# Side-chain replacements in an antibody Fv against a putative pterin-4-alpha-carbinolamine dehydratase

The site on this bacterial protein, a putative pterin-4-alpha-carbinolamine dehydratase, posed a mixed chemical problem. Its strands and loops displayed long, charged side chains beside small residues and exposed backbone, so a binder had to cover the surface while giving partners to the polar groups it buried.

Target sequence: MSKTLSDTDLTTALADLTGWAQDGRAIHRSFKFADFPAAWGFMTRVALMAEKADHHPDWSNSYNRVEVALTSHDAGGVTERDIALAKKINAALES

Starting Fv: VH: QVQLVQSGAEVKKPGASVKVSCKAFGYTFTDYEIHWVRQAPGQGLEWVGWINPGNGKTNYAQKFQGRVTMTRDTSISTAYMELSRLRSDDTAVYYCARDGPTFPFLLIWGQGTMVTVSS VL: DIQMTQSPSSVSASVGDRVTIACRASESTRGSRNWYQQRPGKAPQLLIYATNHLQSGVPSRFSGSGSGTDFTLTINSLQPEDFATYYCQQDYNHKVTFGGGTKLEIK

Predicted complex (target, then binder):
């Protein structure tokens, strides 16, 4: 069972996660795309990553915008699993 | 070099219309929203709206509904904002600004266009 | 629509001082929170995005923090070039809202 990150470790992890910020017991990032097909393509890639990791975001989409929140419900906060998935999500913007 | 270049200063009478242009350089014009933000002399920033140059979709602040029209011409990478039924409190510098590549902030700003409305 | 209340509206400070500027949203959202610096006669420039991420080229004396409805910009050890007007901004639900601005003046 993963443990929640300390405030210091979370601050350090977020410094390297472009666009992600703490949002209560979660981390969150907004994403913006040119249009819906681009946003949907991104979400499709993230969905496959999330299923492979067995760790799924709380997210929403409105046209060209995607809002993604990550938290570990069983731990009651942000764990290394959330950080790892956030890194993969950011990498998906580059491919 | 990524930049936005706006049309020159305008002086208008109350009741007239003004159309400000914003020409984009150095990037794919249709990939980014263009926002319009105005600033009356000595005042804060006020968002007017945005246009998606790829499909022409717009979103206007409620205050400007019915008076503002945003358009674009993709063949010359230029966005336009037209404000009608001008009144003296529309006197302001009007900026165009482009959002970021994957994050919704206003990253690239034009130089501003002064619009003066006086009798 | 979301409203952004920024305080103080102005502040006088000396070089070397620490200044904190506050911004409050009218409701809690997951929208993006950004900060802009504007020098007189110039267009605004992005300073901080997503609450606490510094834009490229921004000195480390600037920092941001906050959650929910309350967000702050802090400038440690003010420099002469920091005397400008600062705006908070939120992007939410395809709309943009600016705070009223804080003019930072030399004492």
């Amino acid at each position: 069972m993963s443990k929640t990150l300390s405030d210091t470790d979370l601050t350090t992890a977020l410094a390297d996660l472009t666009g992600w910020a703490q949002d209560g017991r979660a981390i969150h990032r907004s994403f913006k795309f040119a249009d819906f097909p681009a946003a949907w393509g991104f979400m499709t890639r993230v969905a496959l990553m999330a299923e492979k990791a067995d760790h799924h975001p709380d997210w929403s989409n409105s046209y060209n915008r995607v809002e993604v929140a990550l938290t570990s419900h069983d731990a009651g906060g942000v764990t290394e699993r959330d950080i790892a998935l956030a890194k993969k999500i950011n990498a998906a913007l580059e491919s | 070099q990524v930049q936005l270049v706006q049309s020159g200063a305008e002086v208008k009478k109350p009741g007239a219309s003004v159309k400000v242009s914003c020409k984009a350089f150095g990037y794919t014009f249709t990939d980014y929203e263009i926002h319009w933000v105005r600033q009356a002399p000595g005042q804060g920033l006020e968002w007017v709206g945005w246009i998606n140059p790829g499909n022409g979709k717009t979103n206007y602040a409620q205050k400007f509904q019915g008076r503002v029209t945003m358009t674009r011409d993709t063949s010359i990478s230029t966005a336009y904002m037209e404000l009608s039924r001008l009144r003296s409190d529309d006197t302001a510098v009007y900026y165009c600004a482009r959002d970021g590549p994957t994050f919704p902030f206003l990253l690239i700003w034009g130089q501003g266009t002064m619009v003066t409305v006086s009798s | 629509d979301i409203q952004m209340t920024q305080s103080p509206s102005s502040v006088s400070a000396s070089v070397g001082d620490r200044v904190t500027i506050a911004c409050r949203a009218s409701e809690s959202t997951r929208g993006s929170r950004n900060w802009y610096q504007q020098r007189p006669g110039k267009a605004p420039q992005l300073l901080i995005y997503a609450t606490n991420h510094l834009q490229s080229g921004v000195p480390s004396r600037f920092s941001g923090s906050g959650s929910g409805t309350d967000f702050t910009l802090t400038i440690n050890s003010l420099q002469p070039e920091d005397f400008a007007t600062y705006y908070c901004q939120q992007d939410y639900n395809h709309k943009v809202t600016f705070g009223g601005g804080t003019k930072l003046e030399i004492k």

Residues were numbered sequentially along each chain, not by an antibody convention. Every structure, and every judgment that a replacement helped, hurt or preserved binding, came from computation rather than measurement.

## Step 1: light-chain Gly31 to Thr

Light-chain Gly31, in CDR-L1, had no consistent contact with the target. Replacing it with Thr was predicted to improve binding, and the variant became the current lead. The threonine grazed target His28 and Ser30, while light-chain Ser32 lost its hydrogen bond to target Ser30. A small side chain may have filled spare room or steadied the loop.

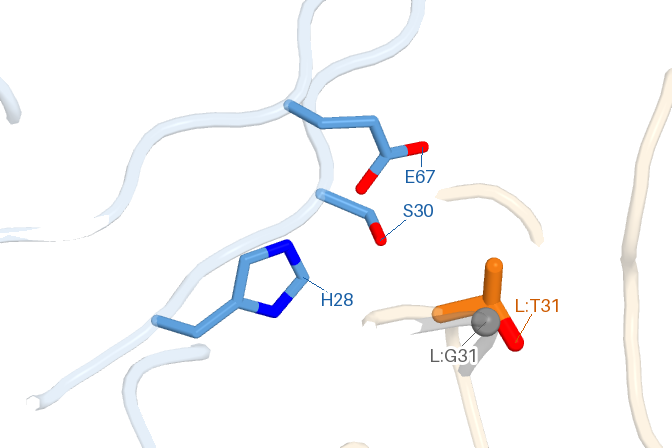
Light-chain Gly31 to Thr, with the old residue in gray, the new one in orange, and target His28, Ser30 and Glu67 in blue. Only one of the repeated predictions is pictured each time, with dashes for its possible hydrogen bonds; the text follows the consensus of the predictions, so the two can differ.

## Step 2: heavy-chain Phe103 to Ile

Heavy-chain Phe103, in CDR-H3, lay against target Gly19, Arg29 and Ser30. With Ile there, the modelled interface deteriorated, and the replacement was dropped. Only the packing against Arg29 survived, suggesting that a shorter, branched side chain could not span the patch covered by the flat ring.

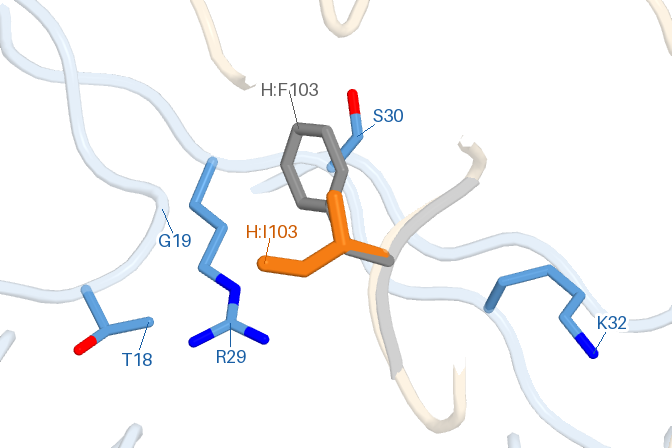
Heavy-chain Phe103 to Ile, with target Thr18, Gly19, Arg29, Ser30 and Lys32.

## Step 3: heavy-chain Pro104 to Gln and light-chain Thr51 to Phe

Heavy-chain Pro104, in CDR-H3, rested on target Ser30 and Lys32, and light-chain Thr51, in CDR-L2, just reached target Ala21. Together, Gln and Phe were predicted to impair binding severely, and neither was kept. The complex could not be modelled reliably, and this step alone could not assign the damage to either replacement.

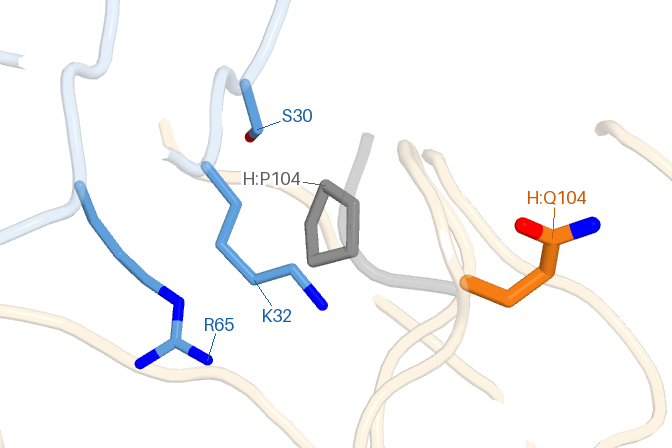
Heavy-chain Pro104 to Gln, with target Ser30, Lys32 and Arg65.

## Step 4: heavy-chain Gly100 to Asp

The backbone of heavy-chain Gly100, in CDR-H3, hydrogen-bonded to target Lys32. The modelled interface deteriorated sharply with Asp, so Gly stayed. Despite its complementary charge, the aspartate only brushed Lys32. Heavy-chain Glu33, Asn52 and Thr102 lost hydrogen bonds to target Asn64, Ala34 and Arg29, respectively, while the light chain gained contacts with target Asp23 and Ala69. Making room for a side chain had probably shifted the whole Fv.

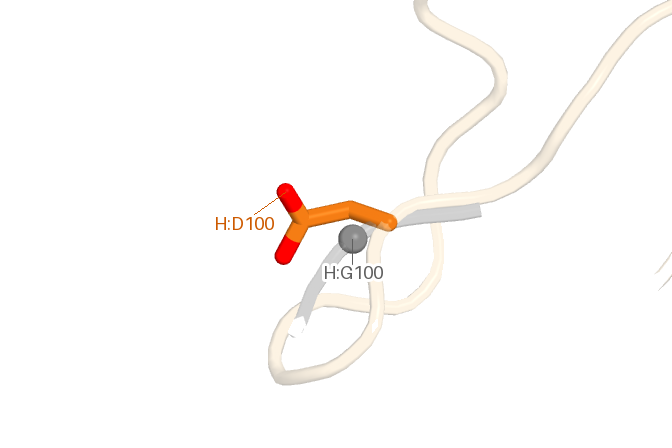
Heavy-chain Gly100 to Asp, with no target residue near enough to be drawn.

## Step 5: heavy-chain Lys57 to Glu and Thr102 to Leu

Heavy-chain Lys57, in CDR-H2, skimmed target Tyr63. Heavy-chain Thr102, in CDR-H3, hydrogen-bonded to target Arg29 through side chain and backbone, paired with the backbone of target Lys32, and leaned on target Leu93. The double replacement was predicted to impair binding greatly and was discarded. No trustworthy bound structure emerged. Loss of the threonine hydroxyl was a plausible cause, but could not be separated from the charge reversal.

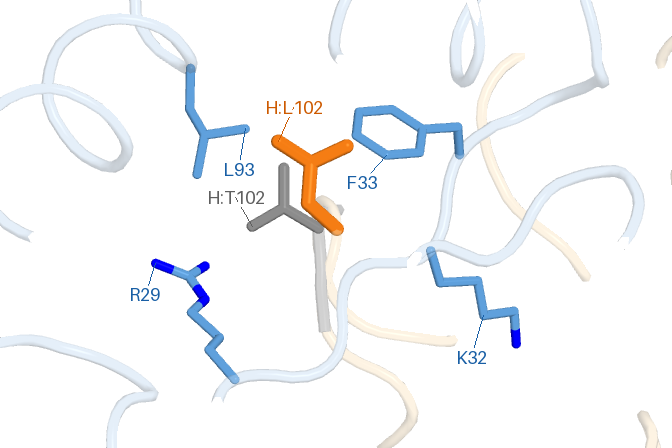
Heavy-chain Thr102 to Leu, with target Arg29, Lys32, Phe33 and Leu93.

## Step 6: heavy-chain Pro104 to Gln

Heavy-chain Pro104, seated on target Ser30 and Lys32, was now replaced alone. The modelled interface again deteriorated severely, leaving the current lead unchanged. With no dependable pose, new contacts could not be read, but the proline ring may have held CDR-H3 in shape. This replacement was enough to account for step 3, where the effect of light-chain Phe51 remained unknown.

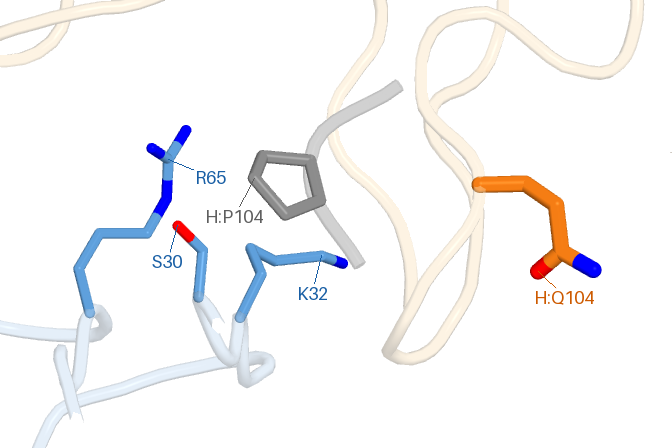
Heavy-chain Pro104 to Gln, laid onto the earlier design's pose, with target Ser30, Lys32 and Arg65.

## Step 7: light-chain Asn52 to Phe

Light-chain Asn52, in CDR-L2, made only glancing contact with target Trp20. The modelled interface improved with Phe, which joined the current lead. The ring settled against target Ala21, probably covering a small nonpolar patch better than the polar amide had.

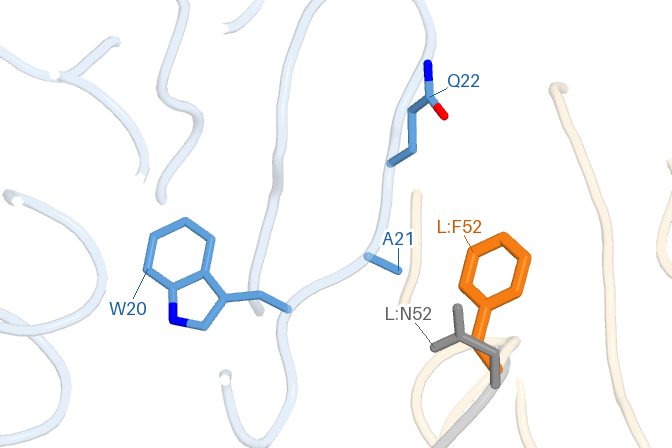
Light-chain Asn52 to Phe, with target Trp20, Ala21 and Gln22.

## Step 8: heavy-chain Thr102 to Gly

Heavy-chain Thr102 still engaged target Arg29, Lys32 and Leu93. Removing its side chain was predicted to impair binding heavily, so Thr was retained. Glycine kept only the backbone pairing with Lys32, which lost its bond to heavy-chain Gly100 and formed a salt bridge with heavy-chain Glu33. The threonine seemed to anchor the loop through both hydrogen bonding and packing.

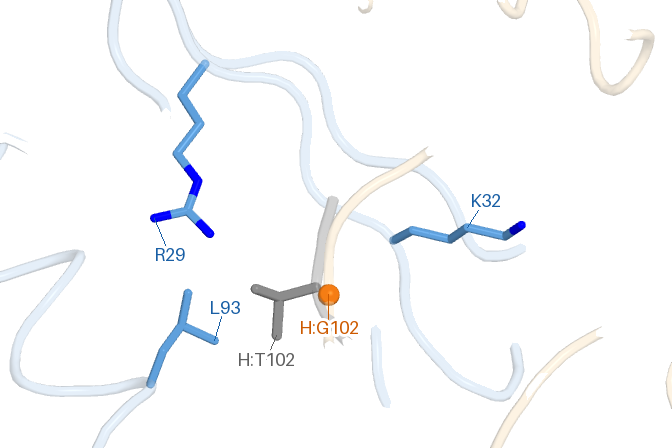
Heavy-chain Thr102 to Gly, with target Arg29, Lys32 and Leu93.

## Step 9: heavy-chain Phe103 to Ile

Heavy-chain Phe103, covering target Gly19, Arg29 and Ser30, was replaced in a design that now carried light-chain Phe52. This time the predicted impairment was large, and Ile was rejected. It again reached only Arg29, and hydrogen bonds from heavy-chain Gly100 and Thr102 and light-chain His94 disappeared. The ring may have helped to seat the wider interface.

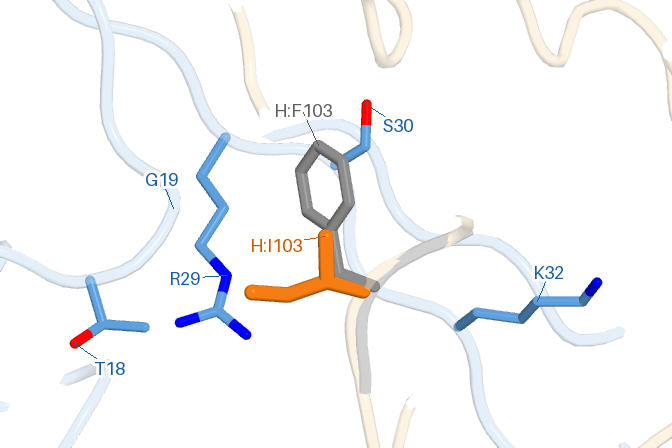
Heavy-chain Phe103 to Ile, beside target Thr18, Gly19, Arg29, Ser30 and Lys32.

## Step 10: heavy-chain Lys57 to Arg and light-chain Lys95 to Thr

Heavy-chain Lys57 now lay against target Tyr63, whereas light-chain Lys95, in CDR-L3, had no persistent target contact. The pair was predicted to improve binding, and both were carried forward. Arg kept the Tyr63 packing, and Thr found no steady partner. A flat guanidinium group can suit an aromatic ring, but the contacts did not explain the gain or show which replacement produced it.

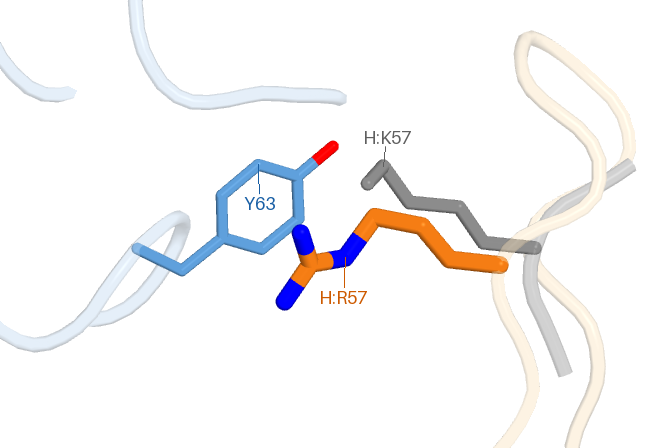
Heavy-chain Lys57 to Arg, with target Tyr63.

## Step 11: heavy-chain Glu33 to Asp

Heavy-chain Glu33, in CDR-H1, hydrogen-bonded to target Asn64 and formed a salt bridge with target Arg65. On shortening it to Asp, the modelled interface deteriorated, so Glu remained. Aspartate paired with target Lys32 instead, and that lysine lost its bond to heavy-chain Gly100. With the charge unchanged, reach was the likely difference.

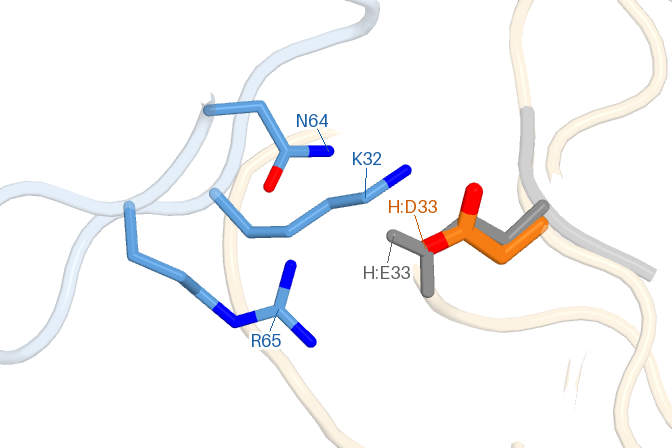
Heavy-chain Glu33 to Asp, with target Lys32, Asn64 and Arg65.

## Step 12: light-chain Ser32 to Ile and Asp91 to His

Light-chain Ser32, in CDR-L1, had regained its hydrogen bond to target Ser30, and light-chain Asp91, in CDR-L3, formed a salt bridge with target Arg65. Replacing both was predicted to impair binding drastically, and the current lead stood. The variant could not be placed on the target with confidence. Lost polar partners or added bulk, at either position, could have been responsible.

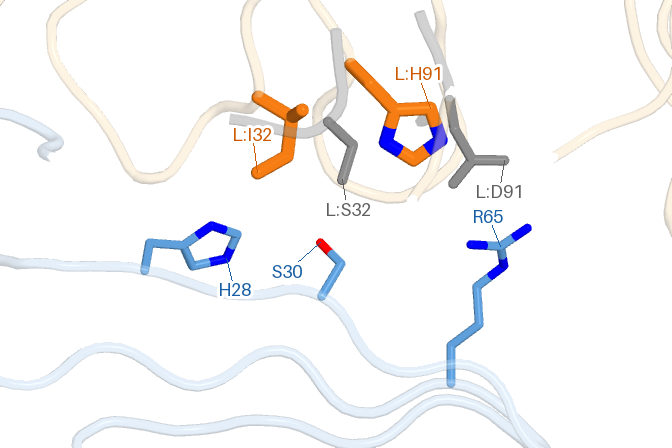
Light-chain Ser32 to Ile and Asp91 to His, with target His28, Ser30 and Arg65.

## Step 13: heavy-chain Thr102 to Gly

Heavy-chain Thr102, in contact with target Arg29, Lys32 and Leu93, was replaced in the design from step 10. Once more the modelled interface deteriorated greatly, and Gly was set aside. Only its backbone bond to Lys32 persisted, and that lysine lost contacts with heavy-chain Gly100 and Pro104 while pairing with heavy-chain Glu33. This supported an anchoring role for the threonine.

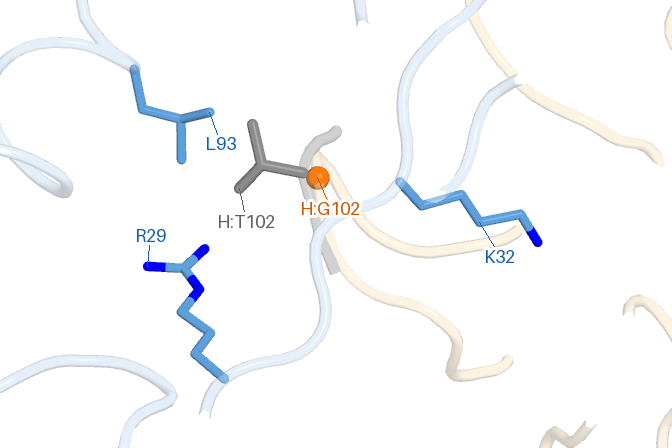
Heavy-chain Thr102 to Gly, beside target Arg29, Lys32 and Leu93.

## Step 14: light-chain Thr51 to Val

Light-chain Thr51 made marginal contact with target Ala21. Val was predicted to improve binding and entered the current lead. Similar in shape but with a methyl for the hydroxyl, it packed against Ala21, probably a better match for that nonpolar surface.

Other contacts shifted too. Heavy-chain Phe103 reached target Thr18, light-chain Tyr92 met target Glu67, and the light-chain Asp91 backbone bonded to target Arg65. The heavy chain lost the Glu33 salt bridge and the backbone bonds from Gly100 to target Lys32 and from Thr102 to target Arg29, so these appeared dispensable here.

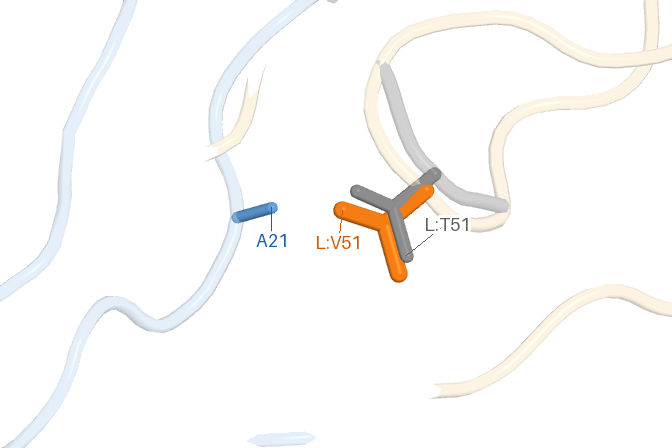
Light-chain Thr51 to Val, with target Ala21.

## Step 15: heavy-chain Asp99 to Tyr

Heavy-chain Asp99, in CDR-H3, packed against target Lys32 and formed a salt bridge with it. Tyr left predicted binding essentially unchanged and was not adopted. It kept the packing and hydrogen-bonded to the backbone of target Phe33. That bond, with contacts gained by heavy-chain Asp31 and light-chain Ser32, may have offset the lost charge pair.

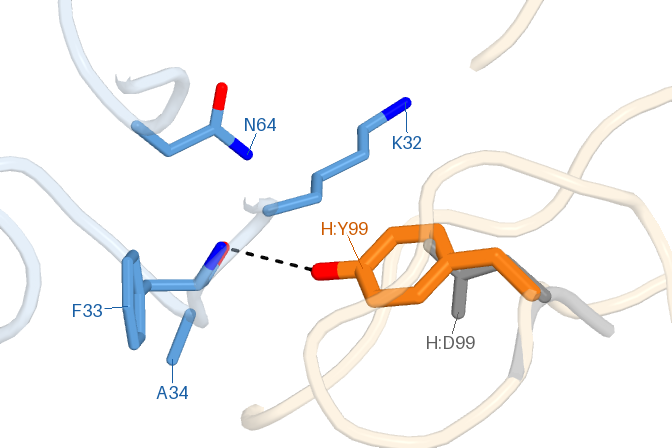
Heavy-chain Asp99 to Tyr, with target Lys32, Phe33, Ala34 and Asn64.

## Step 16: heavy-chain Thr102 to Ile and light-chain Tyr49 to His

Heavy-chain Thr102 bonded to target Arg29 and the Lys32 backbone and touched Leu93, while light-chain Tyr49, in the framework, grazed target Thr18 and Gly19. With Ile and His, the modelled interface deteriorated steeply, and both were dropped. His made the same faint contacts as Tyr. Ile added packing against target Phe31 and Phe33 but lost the Arg29 hydrogen bond. The missing hydroxyl was a likely cause, consistent with the Gly and Leu variants, although this step did not isolate it.

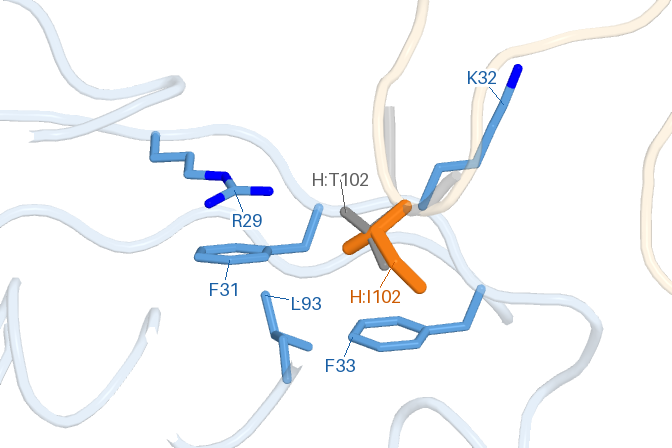
Heavy-chain Thr102 to Ile, with target Arg29, Phe31, Lys32, Phe33 and Leu93.

## The final design and what this target wanted

The best design came from step 14 and was predicted to bind far better than the start, with a confidently modelled interface. It carried heavy-chain Arg57 and light-chain Thr31, Val51, Phe52 and Thr95.

Final Fv: VH: QVQLVQSGAEVKKPGASVKVSCKAFGYTFTDYEIHWVRQAPGQGLEWVGWINPGNGRTNYAQKFQGRVTMTRDTSISTAYMELSRLRSDDTAVYYCARDGPTFPFLLIWGQGTMVTVSS VL: DIQMTQSPSSVSASVGDRVTIACRASESTRTSRNWYQQRPGKAPQLLIYAVFHLQSGVPSRFSGSGSGTDFTLTINSLQPEDFATYYCQQDYNHTVTFGGGTKLEIK

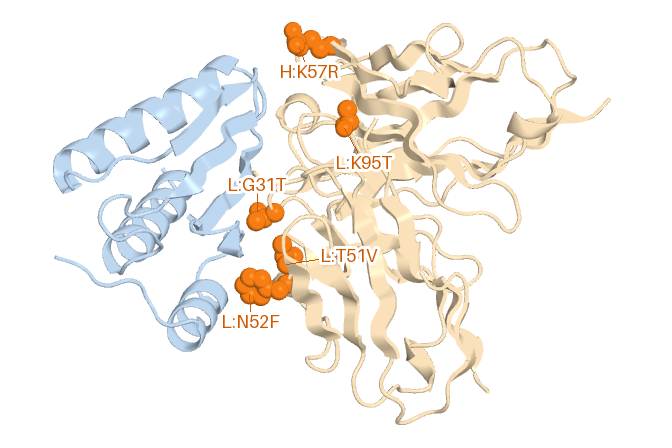
The final complex, with the target in pale blue, the binder in pale orange and the side chains that differ from the start as orange spheres.

The predictions favored a preserved heavy-chain CDR-H3 along target Arg29 to Lys32: no side chain at 100, a small hydroxyl-bearing one at 102, an aromatic ring at 103 and proline at 104. Position 99 accepted Asp or Tyr. Elsewhere on the heavy chain, they favored the reach of Glu33 toward target Asn64, and Arg57 against target Tyr63, though Arg was tested only with light-chain Thr95.

On the light chain, the predictions favored building on faint or absent contacts. Nonpolar Val51 and Phe52 covered target Ala21, with the ring extending to target Leu14 and Ala15, while small, polar Thr31 ended up hydrogen-bonded to target His28. They disfavored trading heavy-chain Thr102 or Phe103 for glycine or aliphatic side chains as tried here, shortening heavy-chain Glu33, and exchanging light-chain Ser32 and Asp91 together for bulkier residues.